The target is phosphoribosylpyrophosphate synthetase from a Bacteroidota bacterium.

Target sequence: MITQRSSVGFDTLYDAIEQAKREGYSIEFVINERGFLDPDSGKTYLPESITAMEVIRIDAPYSEPDAQSILYLLQTVDGRRGWVSDAYGPYSNETLAGHLSRIVENFNSES

Starting nanobody, numbered sequentially along the chain: QVQLQESGGGLVQPGGSLRLSCAASGTGSRINAMGWYRQAPGKERELVASILPGGSTRYAESVEGRFTISRDNVKNTLYLQMNSLKPEDTAMYYCRDFYTDSWGQGTQVTVSS

Computed backbone of the complex, before any changes:
Amino acid sequence: MITQRSSVGFDTLYDAIEQAKREGYSIEFVINERGFLDPDSGKTYLPESITAMEVIRIDAPYSEPDAQSILYLLQTVDGRRGWVSDAYGPYSNETLAGHLSRIVENFNSES
Amino acid sequence: QVQLQESGGGLVQPGGSLRLSCAASGTGSRINAMGWYRQAPGKERELVASILPGGSTRYAESVEGRFTISRDNVKNTLYLQMNSLKPEDTAMYYCRDFYTDSWGQGTQVTVSS
């Protein structure tokens, strides 16, 4: 399931991440070539193993008006919950986009 | 393909210090997203410290305040400064490149009197 959440009440990416942790999204996922790595458990989740995704768009701070961040809250097939942001590096952006496309295709896969 | 080589391990007395190095080379190296893991005999490998893509650092609770992860982008090398070492820190230490999911061969740290 893919949902979106309003950024109302989040001044920064940091605030949104801290709220996500309070909601049980405790894993800080790292994007790798195959999917989403949980460094603590050492396990990489393929995009096809993501069962829910929530998208939170964070408005740019006043001092950086062109900088918008997106926070993704992910739930895995084995019930783990974590987050990842597009704010981290050029490799992350291209690879993340590919993984996100596969998540969307998997949710819509009826063929 | 990335290649990782750890060094700097050894035998040290309790309360001592060591600095581990992980030299990264080859195609796909991403020192801005790497971590140090350790494995003691009979135990599972555990994350000790990491540098995440945004540059933030994370530490296992058992090493917080004693260990410091850092990087040198010019030398393409990841470091783990280990201070106030305890016998419980005895383990094989591995570096891991998160992006390519590659591991080094490890370096032994033994804390013993």

Every structure and outcome here is a computed prediction, not a laboratory measurement.

## Mutant 1: R30H+R96T+D101S

With R30H+R96T+D101S, the modelled interface deteriorates. In the starting binder, R30 of CDR1 rests against target Y91. In CDR3, R96 touches target L37 and hydrogen-bonds to the G42 backbone, while D101 grazes target R34 and T44. The mutant cannot be placed reliably on the target, and the effects of its three swaps cannot be separated.

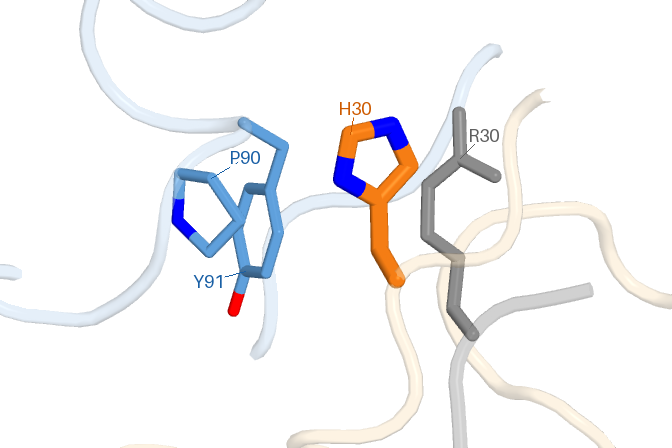
R30H beside target P90 and Y91, with the old side chain gray, the new one orange and target residues blue. Dashes in these pictures mark polar contacts in a single prediction; the text counts only contacts that most of the models share.

## Mutant 2: P53Y

The CDR2 swap P53Y is predicted to strengthen binding. Proline contacts target V30 and Y88, whereas tyrosine lies along Y88, G89 and P90. Its broad ring probably covers more of this stretch, where aromatic and proline rings offer good packing surfaces. This mutant becomes the parent sequence, the one on which further swaps are made.

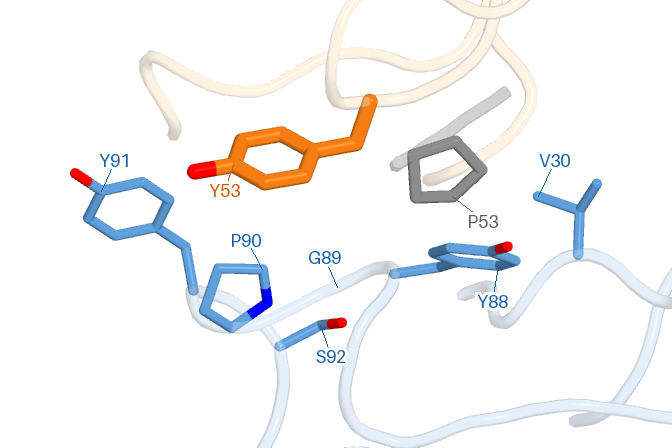
P53Y with target V30, Y88, G89 and P90.

## Mutant 3: D101Q

D101Q is strongly disfavored by the calculation. The binder's aspartate only brushes target N32, R34 and T44, yet glutamine leaves no dependable bound structure. Such light contacts do not explain so large a loss. One possibility is that a negative charge matters near the positive target R34, even without close pairing.

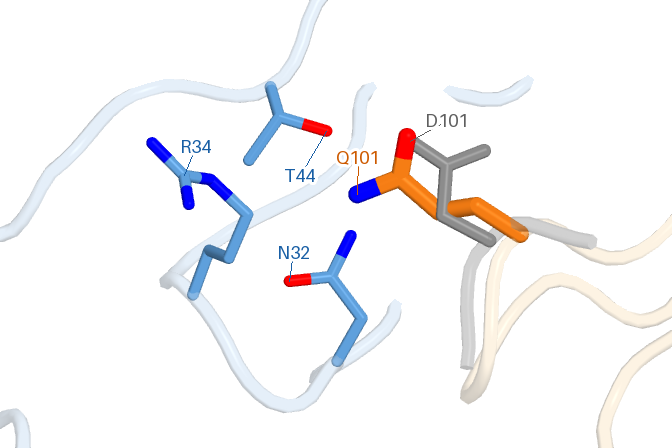
D101Q near target N32, R34 and T44.

## Mutant 4: Y53V

Y53V is predicted to destabilize the complex severely. The binder loses the ring that lies along target Y88, G89 and P90, and its position becomes uncertain. Valine is hydrophobic but short and branched near the backbone, so it probably cannot cover the same surface. The parent sequence keeps Y53.

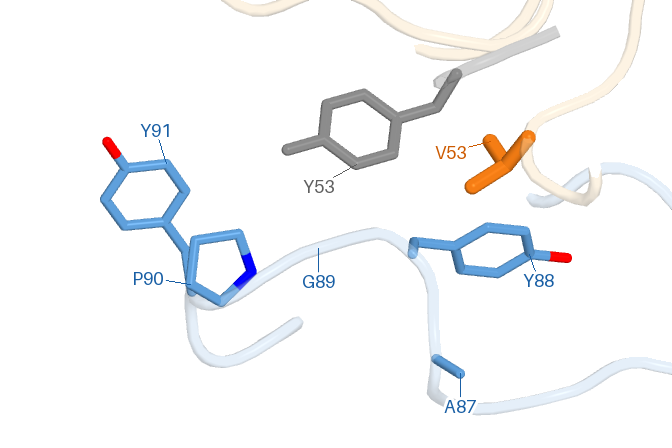
Y53V beside target Y88, G89 and P90.

## Mutant 5: I31L+N32Y+Y53P

The combination I31L+N32Y+Y53P is inferior by the score. Binder position 31 makes no lasting contact with either side chain. Binder Y32, unlike the asparagine it replaces, engages the target, packing against P90 and Y91 and hydrogen-bonding to Y91 and the Y88 backbone. The restored P53 returns to target V30 and Y88. Since proline is already known to score below tyrosine there, the new CDR1 contacts may simply fail to repay that loss.

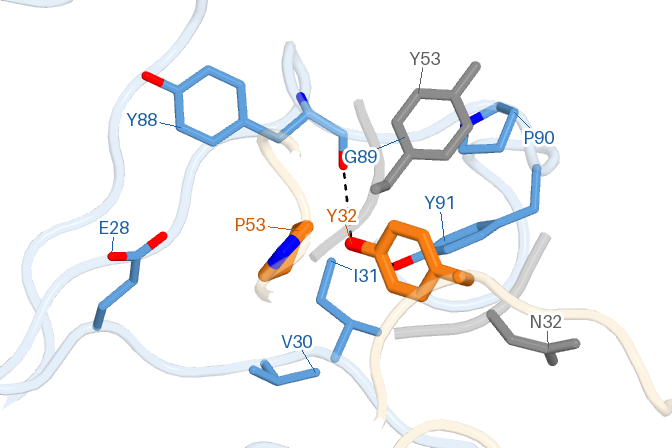
Y53P and N32Y with target V30, Y88, P90 and Y91.

## Mutant 6: L52R

The modelled interface improves with L52R in CDR2. Leucine sets a nonpolar side chain against the acidic target E28. Arginine forms a salt bridge with that residue and also packs against target V30. Its charged tip and hydrocarbon stem seem well matched to these unlike neighbors. R52 joins Y53 in the parent sequence.

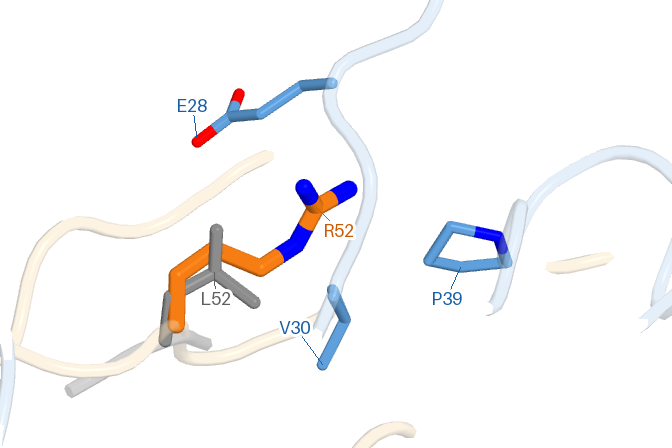
L52R with target E28, V30 and P39.

## Mutant 7: R96I+F98W+T100R

R96I+F98W+T100R, all in CDR3, is predicted to weaken binding greatly. In the parent sequence, R96 contacts target L37, F98 sits on the nonpolar patch of target V30, L37 and P39, and T100 skims target E33. No reliable complex emerges for the mutant. Tryptophan might crowd the patch, but either accompanying swap could also be responsible.

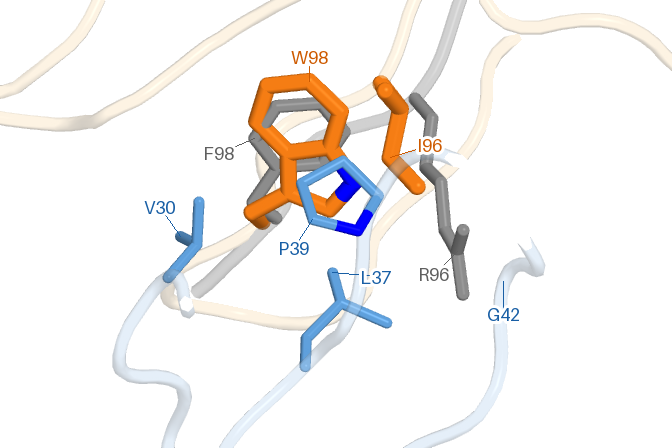
F98W and R96I with target V30, L37, P39 and G42.

## Mutant 8: G54N

G54N leaves the score essentially unchanged. This CDR2 glycine has no consistent contact with the target, and asparagine only just reaches target Y88. The position appears to lie at the rim of the interface, where a small polar side chain fits but adds little. The parent sequence retains glycine.

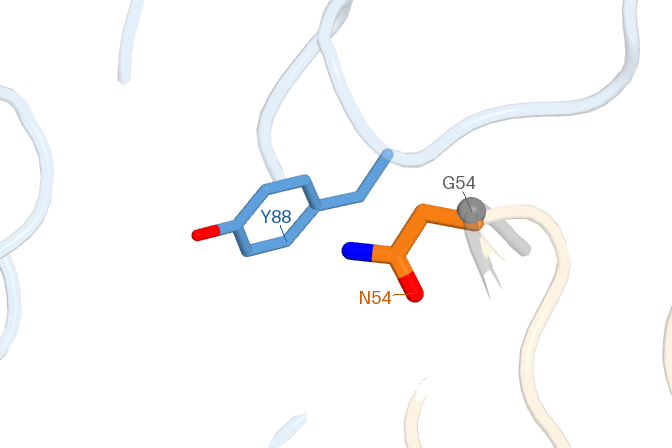
G54N near target Y88.

## Mutant 9: R52K

The calculation disfavors R52K. Lysine preserves both the salt bridge to target E28 and the packing against V30. However, binder R58 gives up its own salt bridge with E28 and pairs with target D40 instead. Positive charge alone is evidently not enough at position 52. Arginine's wider, flatter end may better support the arrangement around E28.

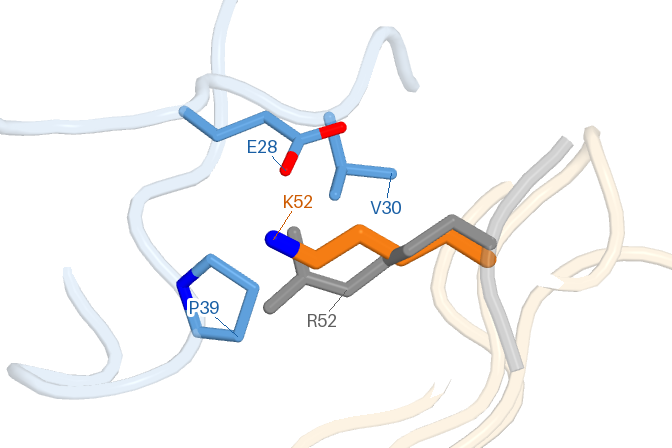
R52K with target E28, V30 and P39.

## Mutant 10: Y53S

With Y53S, the complex is predicted to be less stable. In the current parent sequence, Y53 packs against target V30, I31 and Y88 and hydrogen-bonds to the I31 backbone. Serine keeps only the Y88 contact. Binder R52 gains packing and a hydrogen bond to the backbone at target E28, but these apparently do not compensate. The results for proline, valine and serine together suggest that this site rewards tyrosine's reach and flat surface.

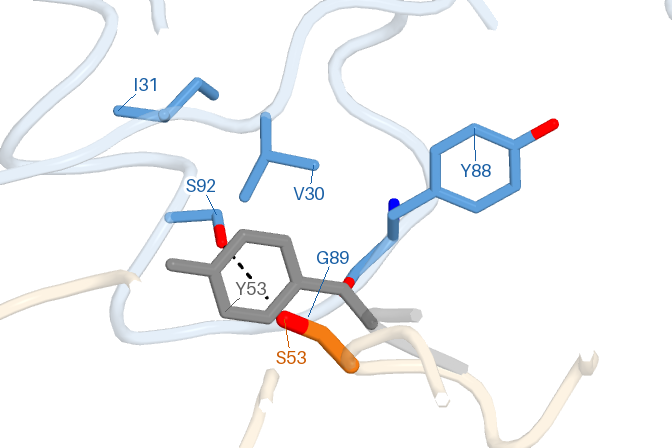
Y53S with target V30, I31 and Y88.

## Mutant 11: F98H

The modelled interface deteriorates sharply with F98H. Histidine still touches target L37 and P39 but loses V30. Elsewhere, binder R52 gains packing against target E28 and binder R58 a salt bridge with target D40, without rescuing the mutant. A smaller, more polar ring is probably a poor substitute for phenylalanine on this hydrophobic patch.

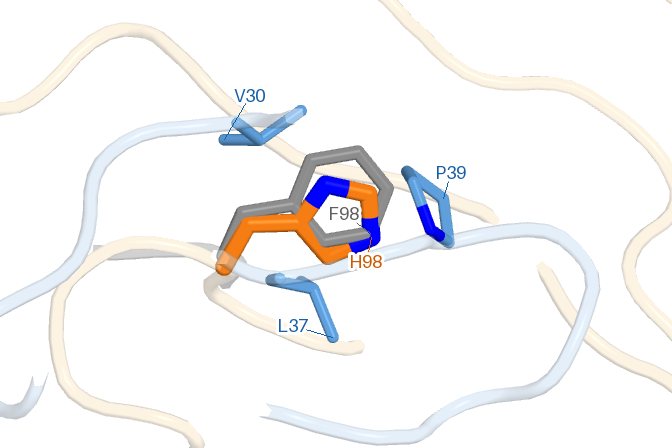
F98H against target V30, L37 and P39.

## Mutant 12: Y53K+F98L+D101N

Y53K+F98L+D101N is far inferior by the score and has no well-defined placement on the target. It removes the binder's aromatic rings at 53 and 98, along with the charge of D101, which in this parent sequence forms a salt bridge with target R34. Each position has already proved sensitive on its own, so no one swap can be singled out.

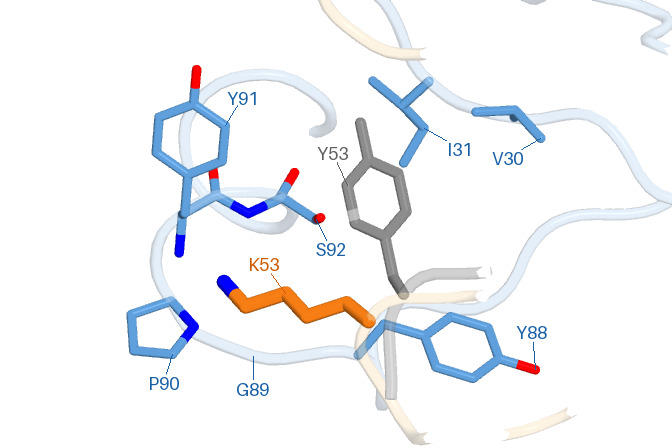
Y53K with target V30, I31, Y88 and neighboring residues.

## Mutant 13: Y99M

The calculation is indifferent to Y99M in CDR3. Like tyrosine, methionine packs against target N32, E33 and T95 and keeps the main-chain hydrogen bond with E33. Only the hydrogen bond to T95 disappears, which suggests that packing and backbone pairing matter more here than the hydroxyl group. The swap is not carried forward.

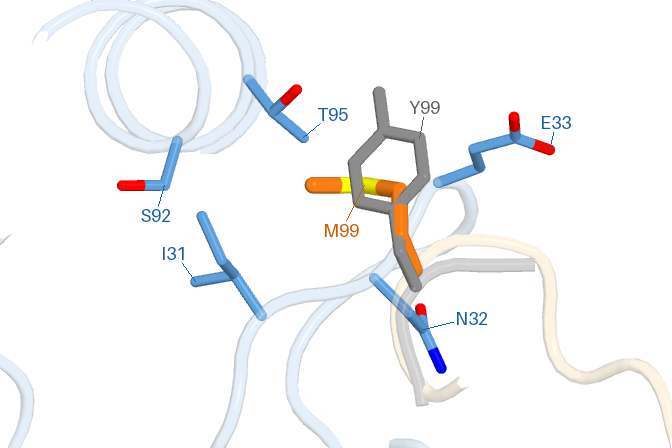
Y99M with target N32, E33 and T95.

## Mutant 14: F98I

F98I is predicted to weaken binding substantially. Isoleucine holds on to target V30 and L37 but no longer reaches P39. Histidine loses one edge of the patch and isoleucine the other, so hydrophobicity alone does not seem sufficient. Phenylalanine's advantage probably lies in spanning the whole surface.

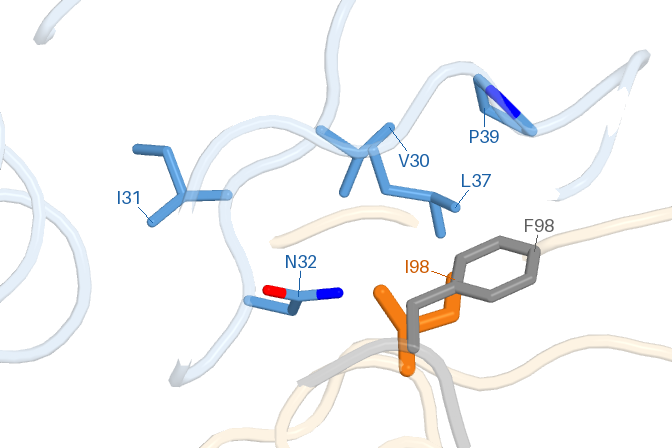
F98I against target V30, L37 and P39.

## Mutant 15: R30K

R30K makes no appreciable difference to the score. The binder's arginine rests on target Y91, while lysine finds no steady partner. That contact therefore seems to contribute little, and the same exchange that is costly at position 52 is tolerated here. R30 stays in the parent sequence.

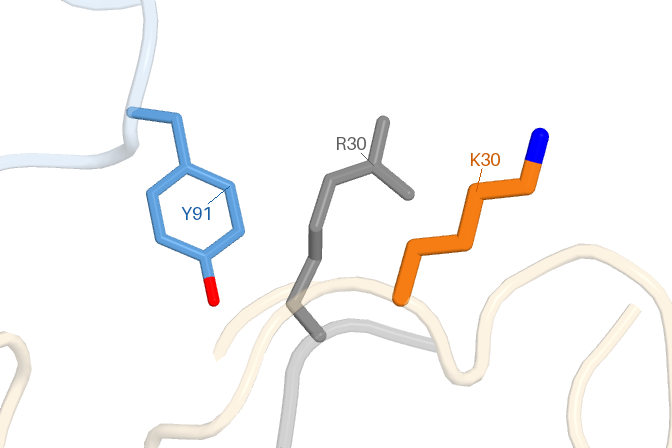
R30K near target Y91.

## Mutant 16: A33P+Y99W+D101E

A33P+Y99W+D101E is predicted to stabilize the complex. In CDR1, proline packs against target V30, which alanine scarcely touches. Binder W99 keeps tyrosine's packing on target N32, E33 and T95 and its main-chain bond to E33, though not the hydrogen bond to T95. Binder E101 preserves the salt bridge with target R34 and adds a hydrogen bond to T44, plausibly through its extra length.

Elsewhere, the backbone of binder F98 gains a hydrogen bond to target N32, while binder Y53 loses contact with target V30 and binder R96 with target L37. The gain cannot be assigned to a single swap, and all three enter the parent sequence.

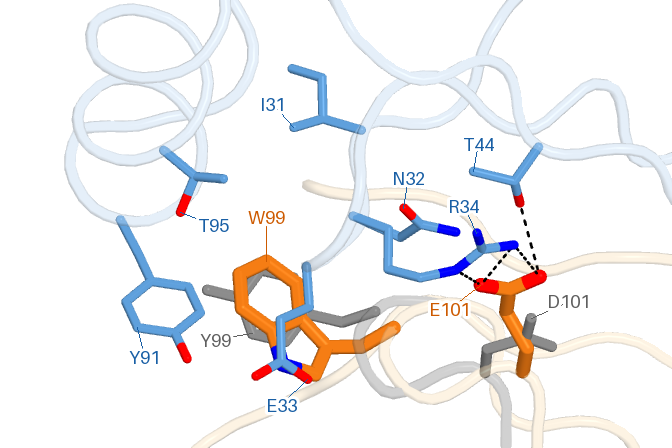
Y99W and D101E with target N32, E33, R34, T44 and T95.

## Mutant 17: R58N+F98V+E101Y

R58N+F98V+E101Y is heavily disfavored by the calculation. The swaps remove the binder's R58 charge at target E28, its F98 ring on target V30, L37 and P39, and its E101 charge at target R34. The mutant yields no trustworthy bound arrangement. This fits the earlier sensitivity of positions 98 and 101 but says little about R58 alone.

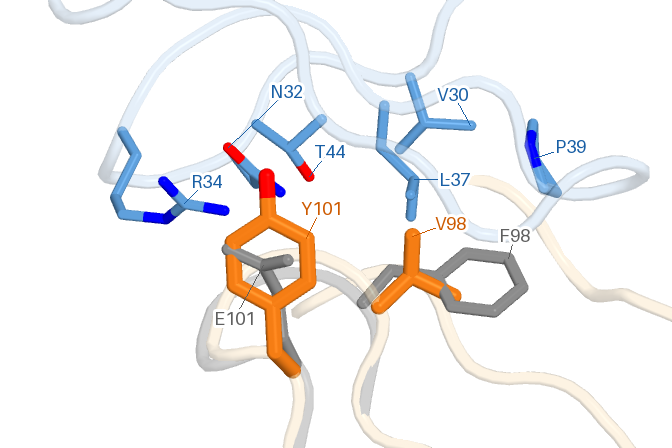
E101Y and F98V laid onto the earlier design's pose, with target V30, R34, L37, P39 and T44.

## The final design and the target's preferences

The best design is mutant 16, which carries A33P+L52R+P53Y+Y99W+D101E relative to the start. It is far superior to the starting nanobody by the score, and its interface is predicted with confidence.

Final sequence: QVQLQESGGGLVQPGGSLRLSCAASGTGSRINPMGWYRQAPGKERELVASIRYGGSTRYAESVEGRFTISRDNVKNTLYLQMNSLKPEDTAMYYCRDFWTESWGQGTQVTVSS

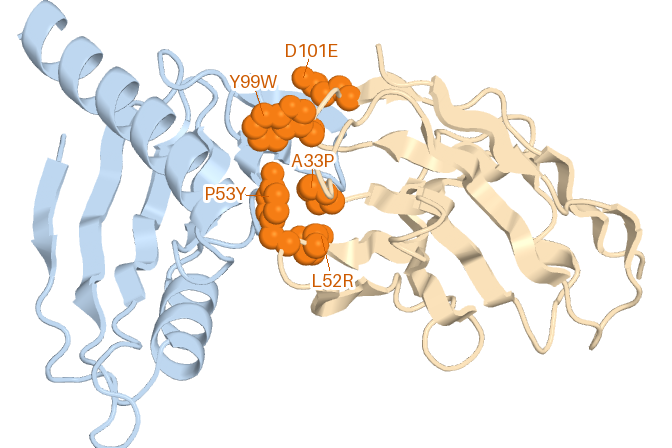
The whole final complex, with the target pale blue, the binder pale orange and side chains that differ from the start as orange spheres.

The predictions favor aromatic side chains at two binder positions: phenylalanine at 98, spanning target V30, L37 and P39, and tyrosine at 53, lying against target I31, Y88 and S92. They also favor complementary charges, with arginine at 52 joining binder R58 at target E28, and an acidic residue at 101 facing target R34. In the best model, binder P33 adds packing on target V30, while framework Y37 and L47 hold the target loop at P39 and D40.

Binder position 99 appears more permissive, accepting tyrosine, methionine or, with accompanying swaps, tryptophan, each of which keeps the backbone pairing with target E33. Positions 30 and 54 tolerate the single swaps tried. The calculations advise against shrinking the side chain at 53 or 98, replacing R52 with lysine, or removing the negative charge at 101.